Mutating an antibody Fv against a Fibrobacter family 2 glycosyl transferase

This site mixes exposed leucines with charged side chains and backbone groups along helices, loops and strands. A binder has to cover the greasy parts without burying polar groups that have no partner. The target was a glycosyl transferase family 2 protein from Fibrobacter, possibly just one domain of it. All structures and outcomes here came from computational prediction, and none was confirmed by experiment.

Target sequence: MISVCMATYNGAKFIREQLKSILLQLSLEDEVIISDDSSTDNTIEIIKSFHDHRIQLFEKKHHSFSHL

Starting Fv: VH: EVQLQQSGTVLARPGASVKMSCEASGYTFTDDFVHWLKKRPGQGLEWIGTIFTYNGQTSYNQRFKGKAKLTAVTSTSTAYMELSSLTNEDSAVYYCTRNLLFGESPTAKIYWGQGTTLTVSS VL: DIQMTQTTSSLSASLGDRVTISCRASQDINGKLTWYQQKPDGTVKLLIYYADTLASGVPSRFSGSGSGTDYSLTISNLEQEDVANYFCQQTYKLPFTFGGGTKLEIK

Computed backbone of the complex, before any changes:
Amino acid sequence: MISVCMATYNGAKFIREQLKSILLQLSLEDEVIISDDSSTDNTIEIIKSFHDHRIQLFEKKHHSFSHL
Amino acid sequence: EVQLQQSGTVLARPGASVKMSCEASGYTFTDDFVHWLKKRPGQGLEWIGTIFTYNGQTSYNQRFKGKAKLTAVTSTSTAYMELSSLTNEDSAVYYCTRNLLFGESPTAKIYWGQGTTLTVSS
Amino acid sequence: DIQMTQTTSSLSASLGDRVTISCRASQDINGKLTWYQQKPDGTVKLLIYYADTLASGVPSRFSGSGSGTDYSLTISNLEQEDVANYFCQQTYKLPFTFGGGTKLEIK
Repeated sequence: MISVCMATYNGAKFIREQLKSILLQLSLEDEVIISDDSSTDNTIEIIKSFHDHRIQLFEKKHHSFSHL
Repeated sequence: EVQLQQSGTVLARPGASVKMSCEASGYTFTDDFVHWLKKRPGQGLEWIGTIFTYNGQTSYNQRFKGKAKLTAVTSTSTAYMELSSLTNEDSAVYYCTRNLLFGESPTAKIYWGQGTTLTVSS
Repeated sequence: DIQMTQTTSSLSASLGDRVTISCRASQDINGKLTWYQQKPDGTVKLLIYYADTLASGVPSRFSGSGSGTDYSLTISNLEQEDVANYFCQQTYKLPFTFGGGTKLEIK
């Protein structure tokens, strides 16, 4: 089992091709762990649309807005 | 339009084998997951296994290892499932589903076949 | 294996109603929850993926919510065409597992 870790921030222009390239190299038992640093473009929407169980998306919230 | 057509109803005897098909039309069939599911009356769906059509990799639910064998032929856009050593417990409706992973336009597309009914009786 | 539970197996409601269908996972599935609609003719359609994202072509009166172990599908302004079986699937961990379904009928 291989786990690929990647961080994303406002990467909508590139994430589709980057993620596709990684996923084609992995087995069905492997995973891609994505830590998104509060993207404001379509990055998160694109990641969710892959419908690939191997993707584990974690959306990061900044502590500087801590009254939330 | 994308469509999944599964092969017809099967009547089989215990101990036999059956091979059923799931044919896609309306898109290029090279980069998707094909999932196979079992539905028995009064029970929820069970995942049997998955084949990745890009490279032919398979992953099976442990409960179906040795029971099911998944293959795919990309030139005809057809996935196959073979069930062996049939028993009455294999009588069910079997579905294929397909996820398009890398199309330019359609995001969030998961397609279902109509199901294949298998009846195993002595 | 992750067990998916839909405790309500059937539900009867009136046109125009708002209904909520629940799905519970036996462990945290990090929002990797999908909702399907199976019409009486047997055809199955994707409604919601990643817990709350509406699939293309699905009317906005459908919505999803939840996190962790508890998830819900809400149908607002119920229409006759909404008569169907609704079931959830987790895609967090193999083996994929499904809820038992909730059949929705109109009074």

Numbering is sequential along each chain and follows no antibody scheme. Binder residues are marked heavy or light. Each candidate was built on the current lead, initially the starting Fv, and compared with it.

1. Heavy S59F came with light N30Q. Heavy S59 had touched target L28 and hydrogen bonded to E29, while light N30 had bonded to the backbone of target L57. Introduced into this binder, the pair was a predicted setback and was dropped. The Fv docked differently, with heavy F59 against target S3, C5 and I33 and light Q30 lacking a steady partner. Losing two polar anchors may have let it move.

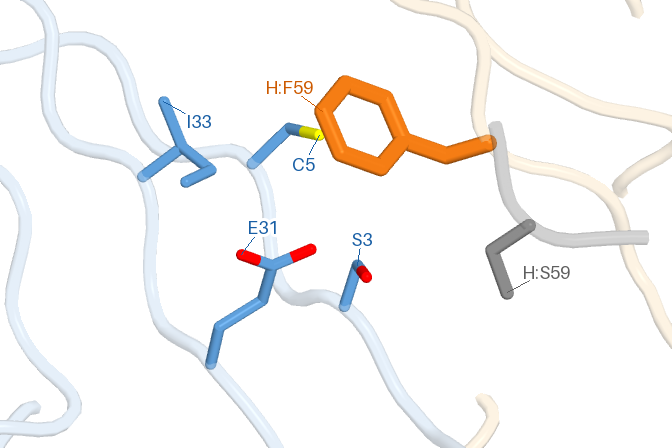
Heavy S59F near target S3, C5 and I33, with the old binder overlaid on the new pose (old side chain gray, new orange, target blue). These views use one predicted model apiece and draw its polar contacts as dashes; the discussion ignores those that don't recur across predictions.

2. Light K32Q was paired with light Y92N. Light K32 had hydrogen bonded to the backbone of target H53 and I55, and light Y92 had lain against target Q56, bonding to it through its own backbone. The computed verdict was an improved binder, which became the current lead. Light Q32 kept the I55 bond, and light N92 kept its backbone bond and added a side-chain bond to Q56. Neutral amides, which both donate and accept hydrogen bonds, probably suited this strand.

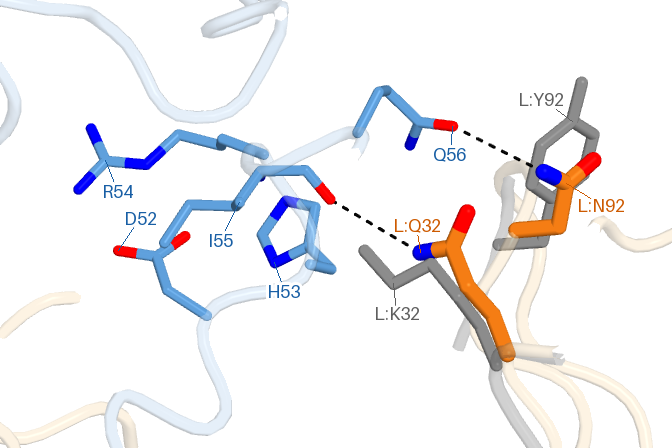
Light K32Q and Y92N beside target H53, I55 and Q56.

3. Heavy P106L and A108P changed CDR-H3, where P106 had no steady contact and A108 only grazed target S49 and H51. In predicted binding, this improved on the current lead, and both were kept. Heavy L106 reached target I46, and heavy P108 settled against S49 and H51. Heavy S105 also gained a backbone bond to target R16, and light T34 met H51. Extra hydrophobic contact and a relocated proline may have seated the loop better.

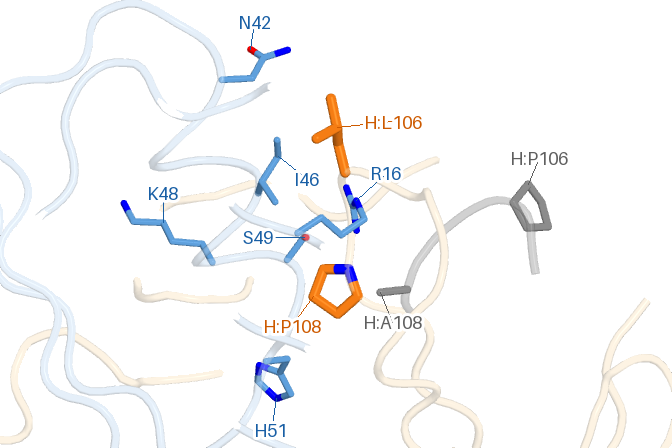
Heavy P106L and A108P near target I46, S49 and H51, with the old binder overlaid on the new pose.

4. Heavy G103P and L106P joined light Q32G and T53K. Heavy G103 had made a backbone bond to target R16, and heavy L106 had covered I46. Light Q32 had bonded to target I55 and Q56, while light T53 brushed K48. With these introduced, predicted binding was far worse, and the current lead stayed. In a different pose, heavy P103 and light G32 had no steady partners, heavy P106 skimmed target N10, and light K53 met F14. Prolines restrict backbone shape and may have distorted CDR-H3.

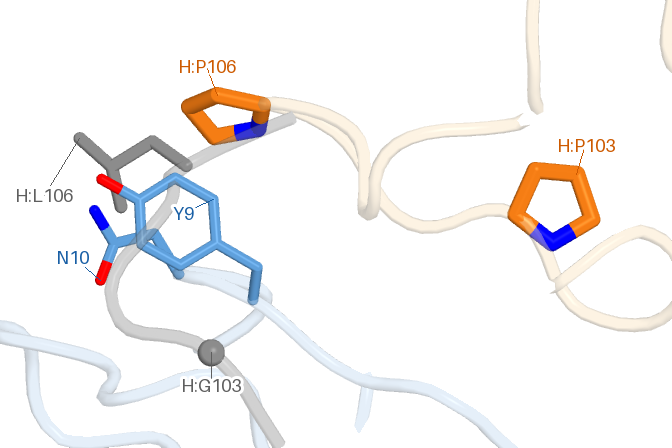
Heavy L106P and G103P with target Y9 and N10, the old binder overlaid on the new pose.

5. Heavy Y54V and P108T replaced residues resting on target L24 and on S49 and H51, respectively. The pair set predicted binding back and was discarded. Both new residues kept the same partners, so the contacts did not explain the loss. Valine's smaller surface or a looser loop without proline could have contributed.

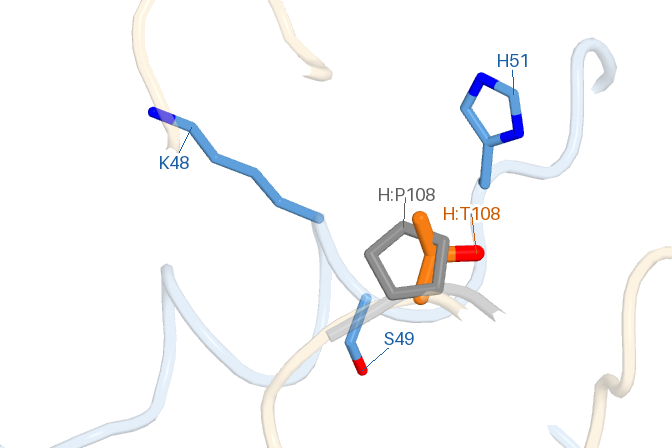
Heavy P108T beside target K48, S49 and H51.

6. Heavy Y54L and T107D came with light Q32R and Y50N. Heavy Y54 had covered target L24, and heavy T107 had grazed S49. Light Q32 had bonded to target I55 and Q56, and light Y50 had lain against K48. The modelled verdict was a severely impaired binder, which was rejected. No reliable pose emerged, leaving no contacts to interpret. Removing two aromatic rings while adding two charges may have been too disruptive.

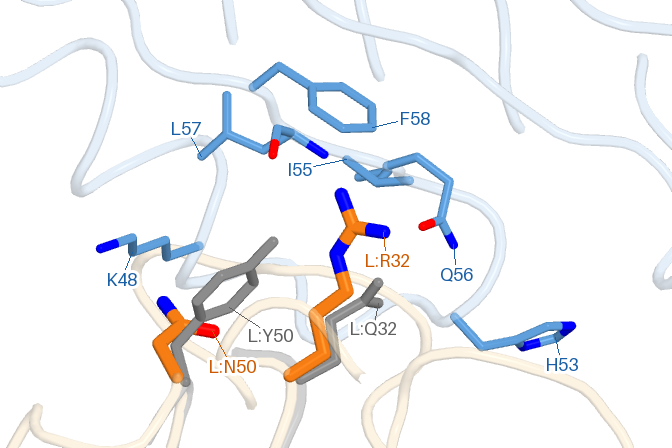
Light Q32R and Y50N near target K48, I55 and Q56, with the variant overlaid on the earlier design's pose.

7. Heavy P108L and light N30G replaced the proline against target S49 and H51 and the asparagine bonded to the L57 backbone. For predicted binding, this was a large step backward from the current lead, which stayed. Heavy L108 held only H51, and light G30 had no steady contact. Light T34 lost target H51, although heavy L106 gained N42. Both mutations added backbone freedom and removed a contact, so either could have been responsible.

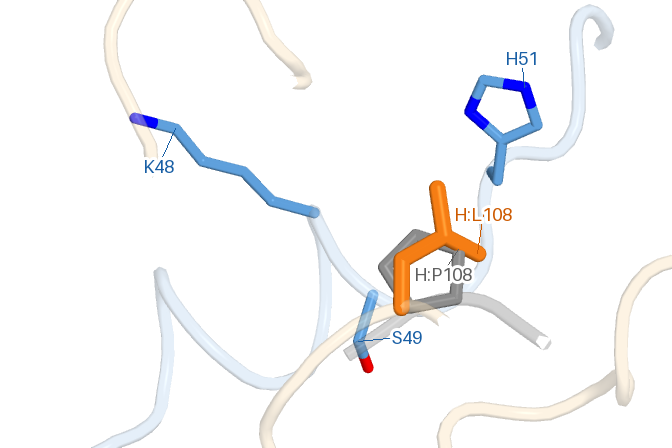
Heavy P108L beside target K48, S49 and H51.

8. Heavy P108K was combined with light L94S. Heavy P108 had sat against target S49 and H51, and light L94 against H53. Once these were introduced, the prediction was a major impairment, and neither was kept. The Fv could not be placed with confidence. Trading nonpolar side chains for charged or polar ones may have weakened the packing around both histidines.

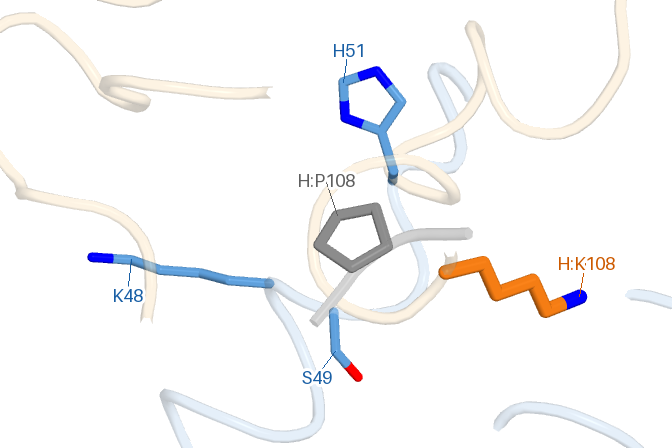
Heavy P108K near target K48, S49 and H51, with the variant overlaid on the earlier design's pose.

9. Light N92Q and L94H altered CDR-L3, where N92 had bonded to target Q56 through both backbone and side chain, and L94 had touched H53. In this binder they were a predicted setback and were dropped. Light Q92 kept both bonds and light H94 added one to H53, but light Q32 lost its bond to the target I55 backbone. The longer amide may have disturbed that neighbor.

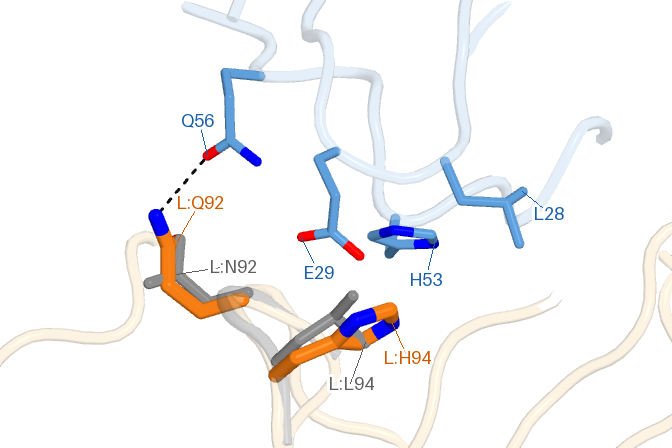
Light L94H and N92Q near target L28, H53 and Q56.

10. Heavy L106A accompanied light N30S, Y50H and F96I. The old residues had contacted target I46, the L57 backbone, K48 and H53, respectively. The computed verdict was a much poorer binder, so the current lead stood. The pose changed: heavy A106 grazed target Y9, light H50 met F14, and light S30 and I96 had no steady partners. Shrinking side chains across the interface probably left too little to hold the original orientation.

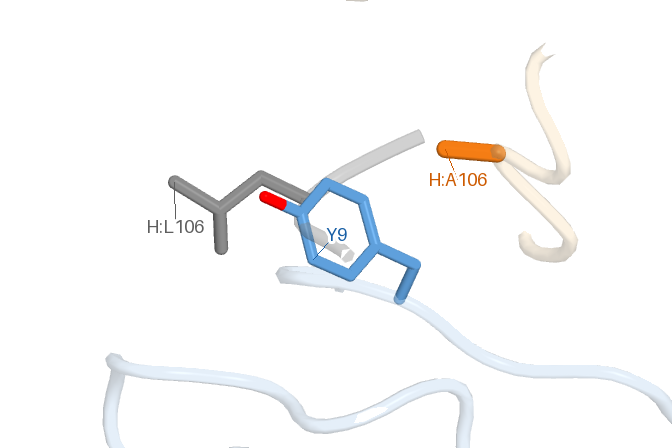
Heavy L106A with target Y9, the old binder overlaid on the new pose.

11. Heavy F33R came with heavy S59R. Heavy F33 had touched target L28 and D52, and heavy S59 had touched L28 and bonded to E29. Predicted binding fell far behind the current lead, and both were discarded. Yet heavy R33 formed a salt bridge with D52 and bonded to the target F50 and H51 backbone, while heavy R59 paired with E29 and heavy D31 with target K20. Meanwhile, heavy F52 shifted from target L24 to L28 and R54, heavy F102 lost L23, and light T34 lost H51. The salt bridges probably could not repay the cost of burying bulky charges and rearranging the packing.

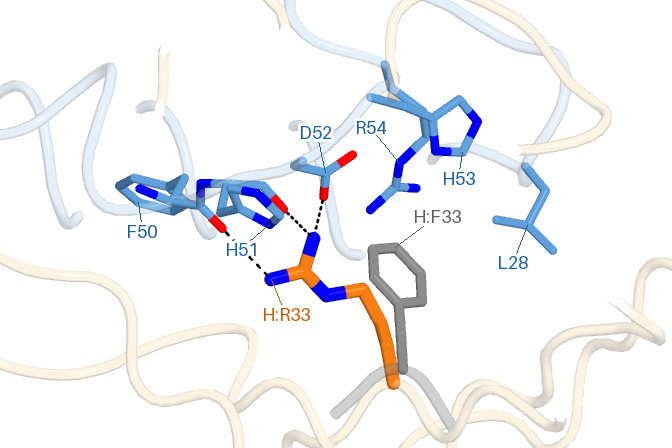
Heavy F33R among target L28, F50, H51 and D52.

12. Heavy F52Y and Q57E joined light T53E and L94Y. Heavy F52 had covered target L24, and heavy Q57 had touched S27 and L28, bonding to the latter's backbone. Light T53 had brushed target K48, and light L94 had touched H53. With these introduced, predicted binding was about unchanged, and the current lead stayed. Heavy Y52 moved to L28, and heavy E57 kept the same contacts. Light E53 formed a salt bridge with K48, and light Y94 bonded to H53 and the L28 backbone. Those gains may have been offset by light T34 losing target H51 and light N92 losing its backbone bond to Q56.

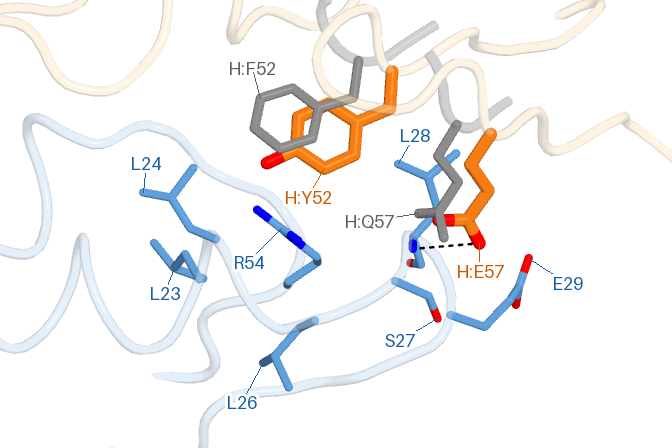
Heavy Q57E and F52Y near target L24, S27 and L28.

13. Heavy F33L and E104D came with light T53N and K93S. Heavy F33 had lain against target L28 and D52. Heavy E104 and light T53 had grazed target R16 and K48, respectively, and light K93 had no steady partner. Together they improved predicted binding and formed the new current lead. Heavy L33 only brushed L28 and D52, and the other three positions stayed peripheral. However, heavy T50 and F52 gained contact with L28, and heavy N99 bonded to the target F50 backbone. The smaller leucine may have let its neighbors close in, though it was never tested alone.

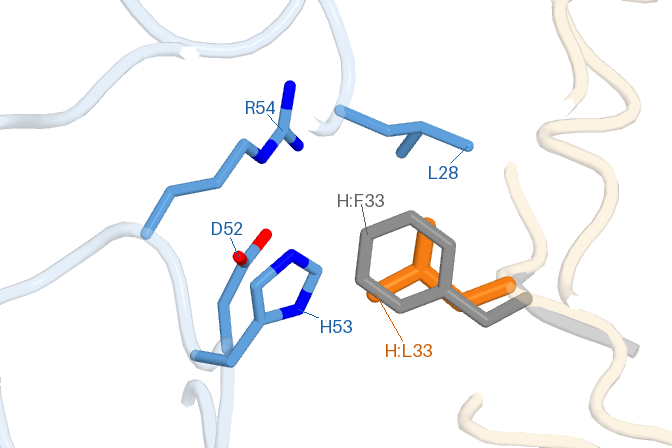
Heavy F33L near target L28 and D52.

14. Heavy N55Y was paired with light F96Q. Heavy N55 had skimmed target L24, and light F96 had rested against H53. The modelled verdict was an impaired binder, which was not kept. Heavy Y55 bonded to the L24 backbone, but light Q96 had no steady contact. The lost aromatic packing plausibly outweighed the new bond.

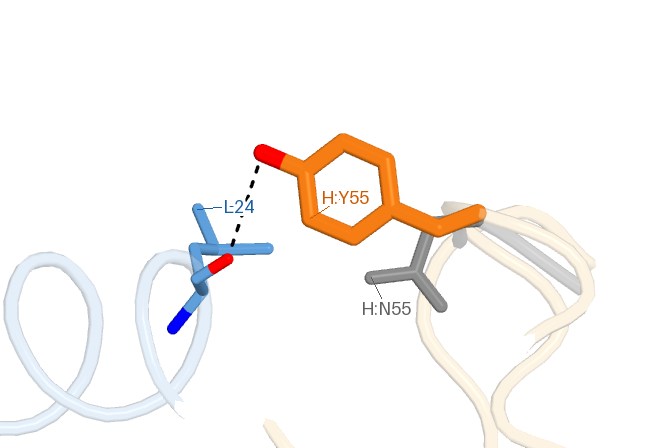
Heavy N55Y beside target L24.

15. Heavy Q57D came with light N92K. Heavy Q57 had touched target S27 and bonded to the L28 backbone, and light N92 had made a backbone bond to target Q56. In predicted binding, this was neither a gain nor a loss, so the current lead stayed. Those contacts all survived, and heavy S59 added packing against target E29. A bond made by the binder's backbone can tolerate a new side chain, which may explain the result at light 92.

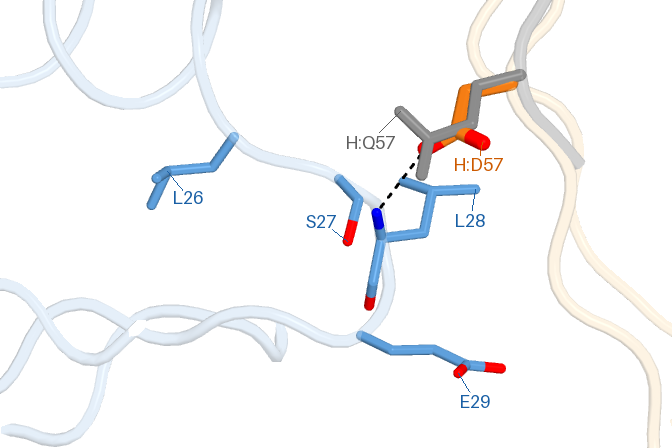
Heavy Q57D near target S27, L28 and E29.

The best design was candidate 13, carrying heavy F33L, E104D, P106L and A108P with light K32Q, T53N, Y92N and K93S. It had a confidently modelled interface and was predicted to bind far better than the starting Fv.

Final Fv: VH: EVQLQQSGTVLARPGASVKMSCEASGYTFTDDLVHWLKKRPGQGLEWIGTIFTYNGQTSYNQRFKGKAKLTAVTSTSTAYMELSSLTNEDSAVYYCTRNLLFGDSLTPKIYWGQGTTLTVSS VL: DIQMTQTTSSLSASLGDRVTISCRASQDINGQLTWYQQKPDGTVKLLIYYADNLASGVPSRFSGSGSGTDYSLTISNLEQEDVANYFCQQTNSLPFTFGGGTKLEIK

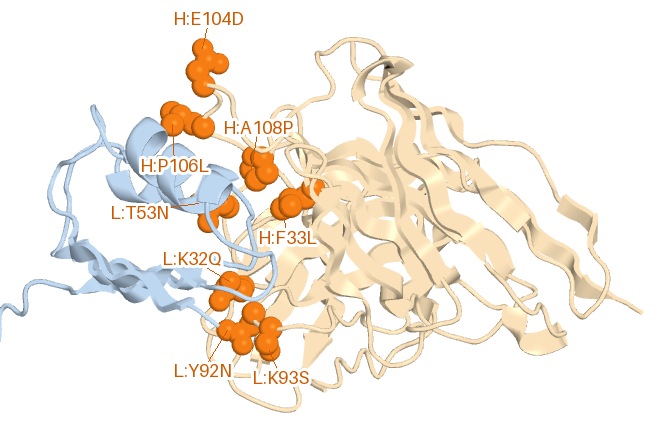
The final complex, with the target pale blue, the binder pale orange and side chains differing from the start as orange spheres.

Mutations always came in groups, so preferences at single positions are inferences. On the target's helices, the predictions favored nonpolar cover: aromatic heavy F52, Y54 and F102 around target L24, heavy L106 on I46, and heavy P108 against S49 and H51. They also favored light Y49 and Y50 along target K48, and light L94 and F96 against H53.

The favored polar contacts used compact, neutral side chains: heavy S59 to target E29, heavy N99 to the F50 and H51 backbone, and light N30 to the L57 backbone. Amides at light 32 and 92 belonged to an improved candidate, although light 92 and heavy 57 also accepted charges in candidates that tied.

The predictions argued against bulky residues at heavy 59, arginine at heavy 33, extra prolines at heavy 103 and 106, and replacing heavy P108, light N30 or light F96. Added salt bridges and hydrogen bonds did not reliably help when existing contacts were lost.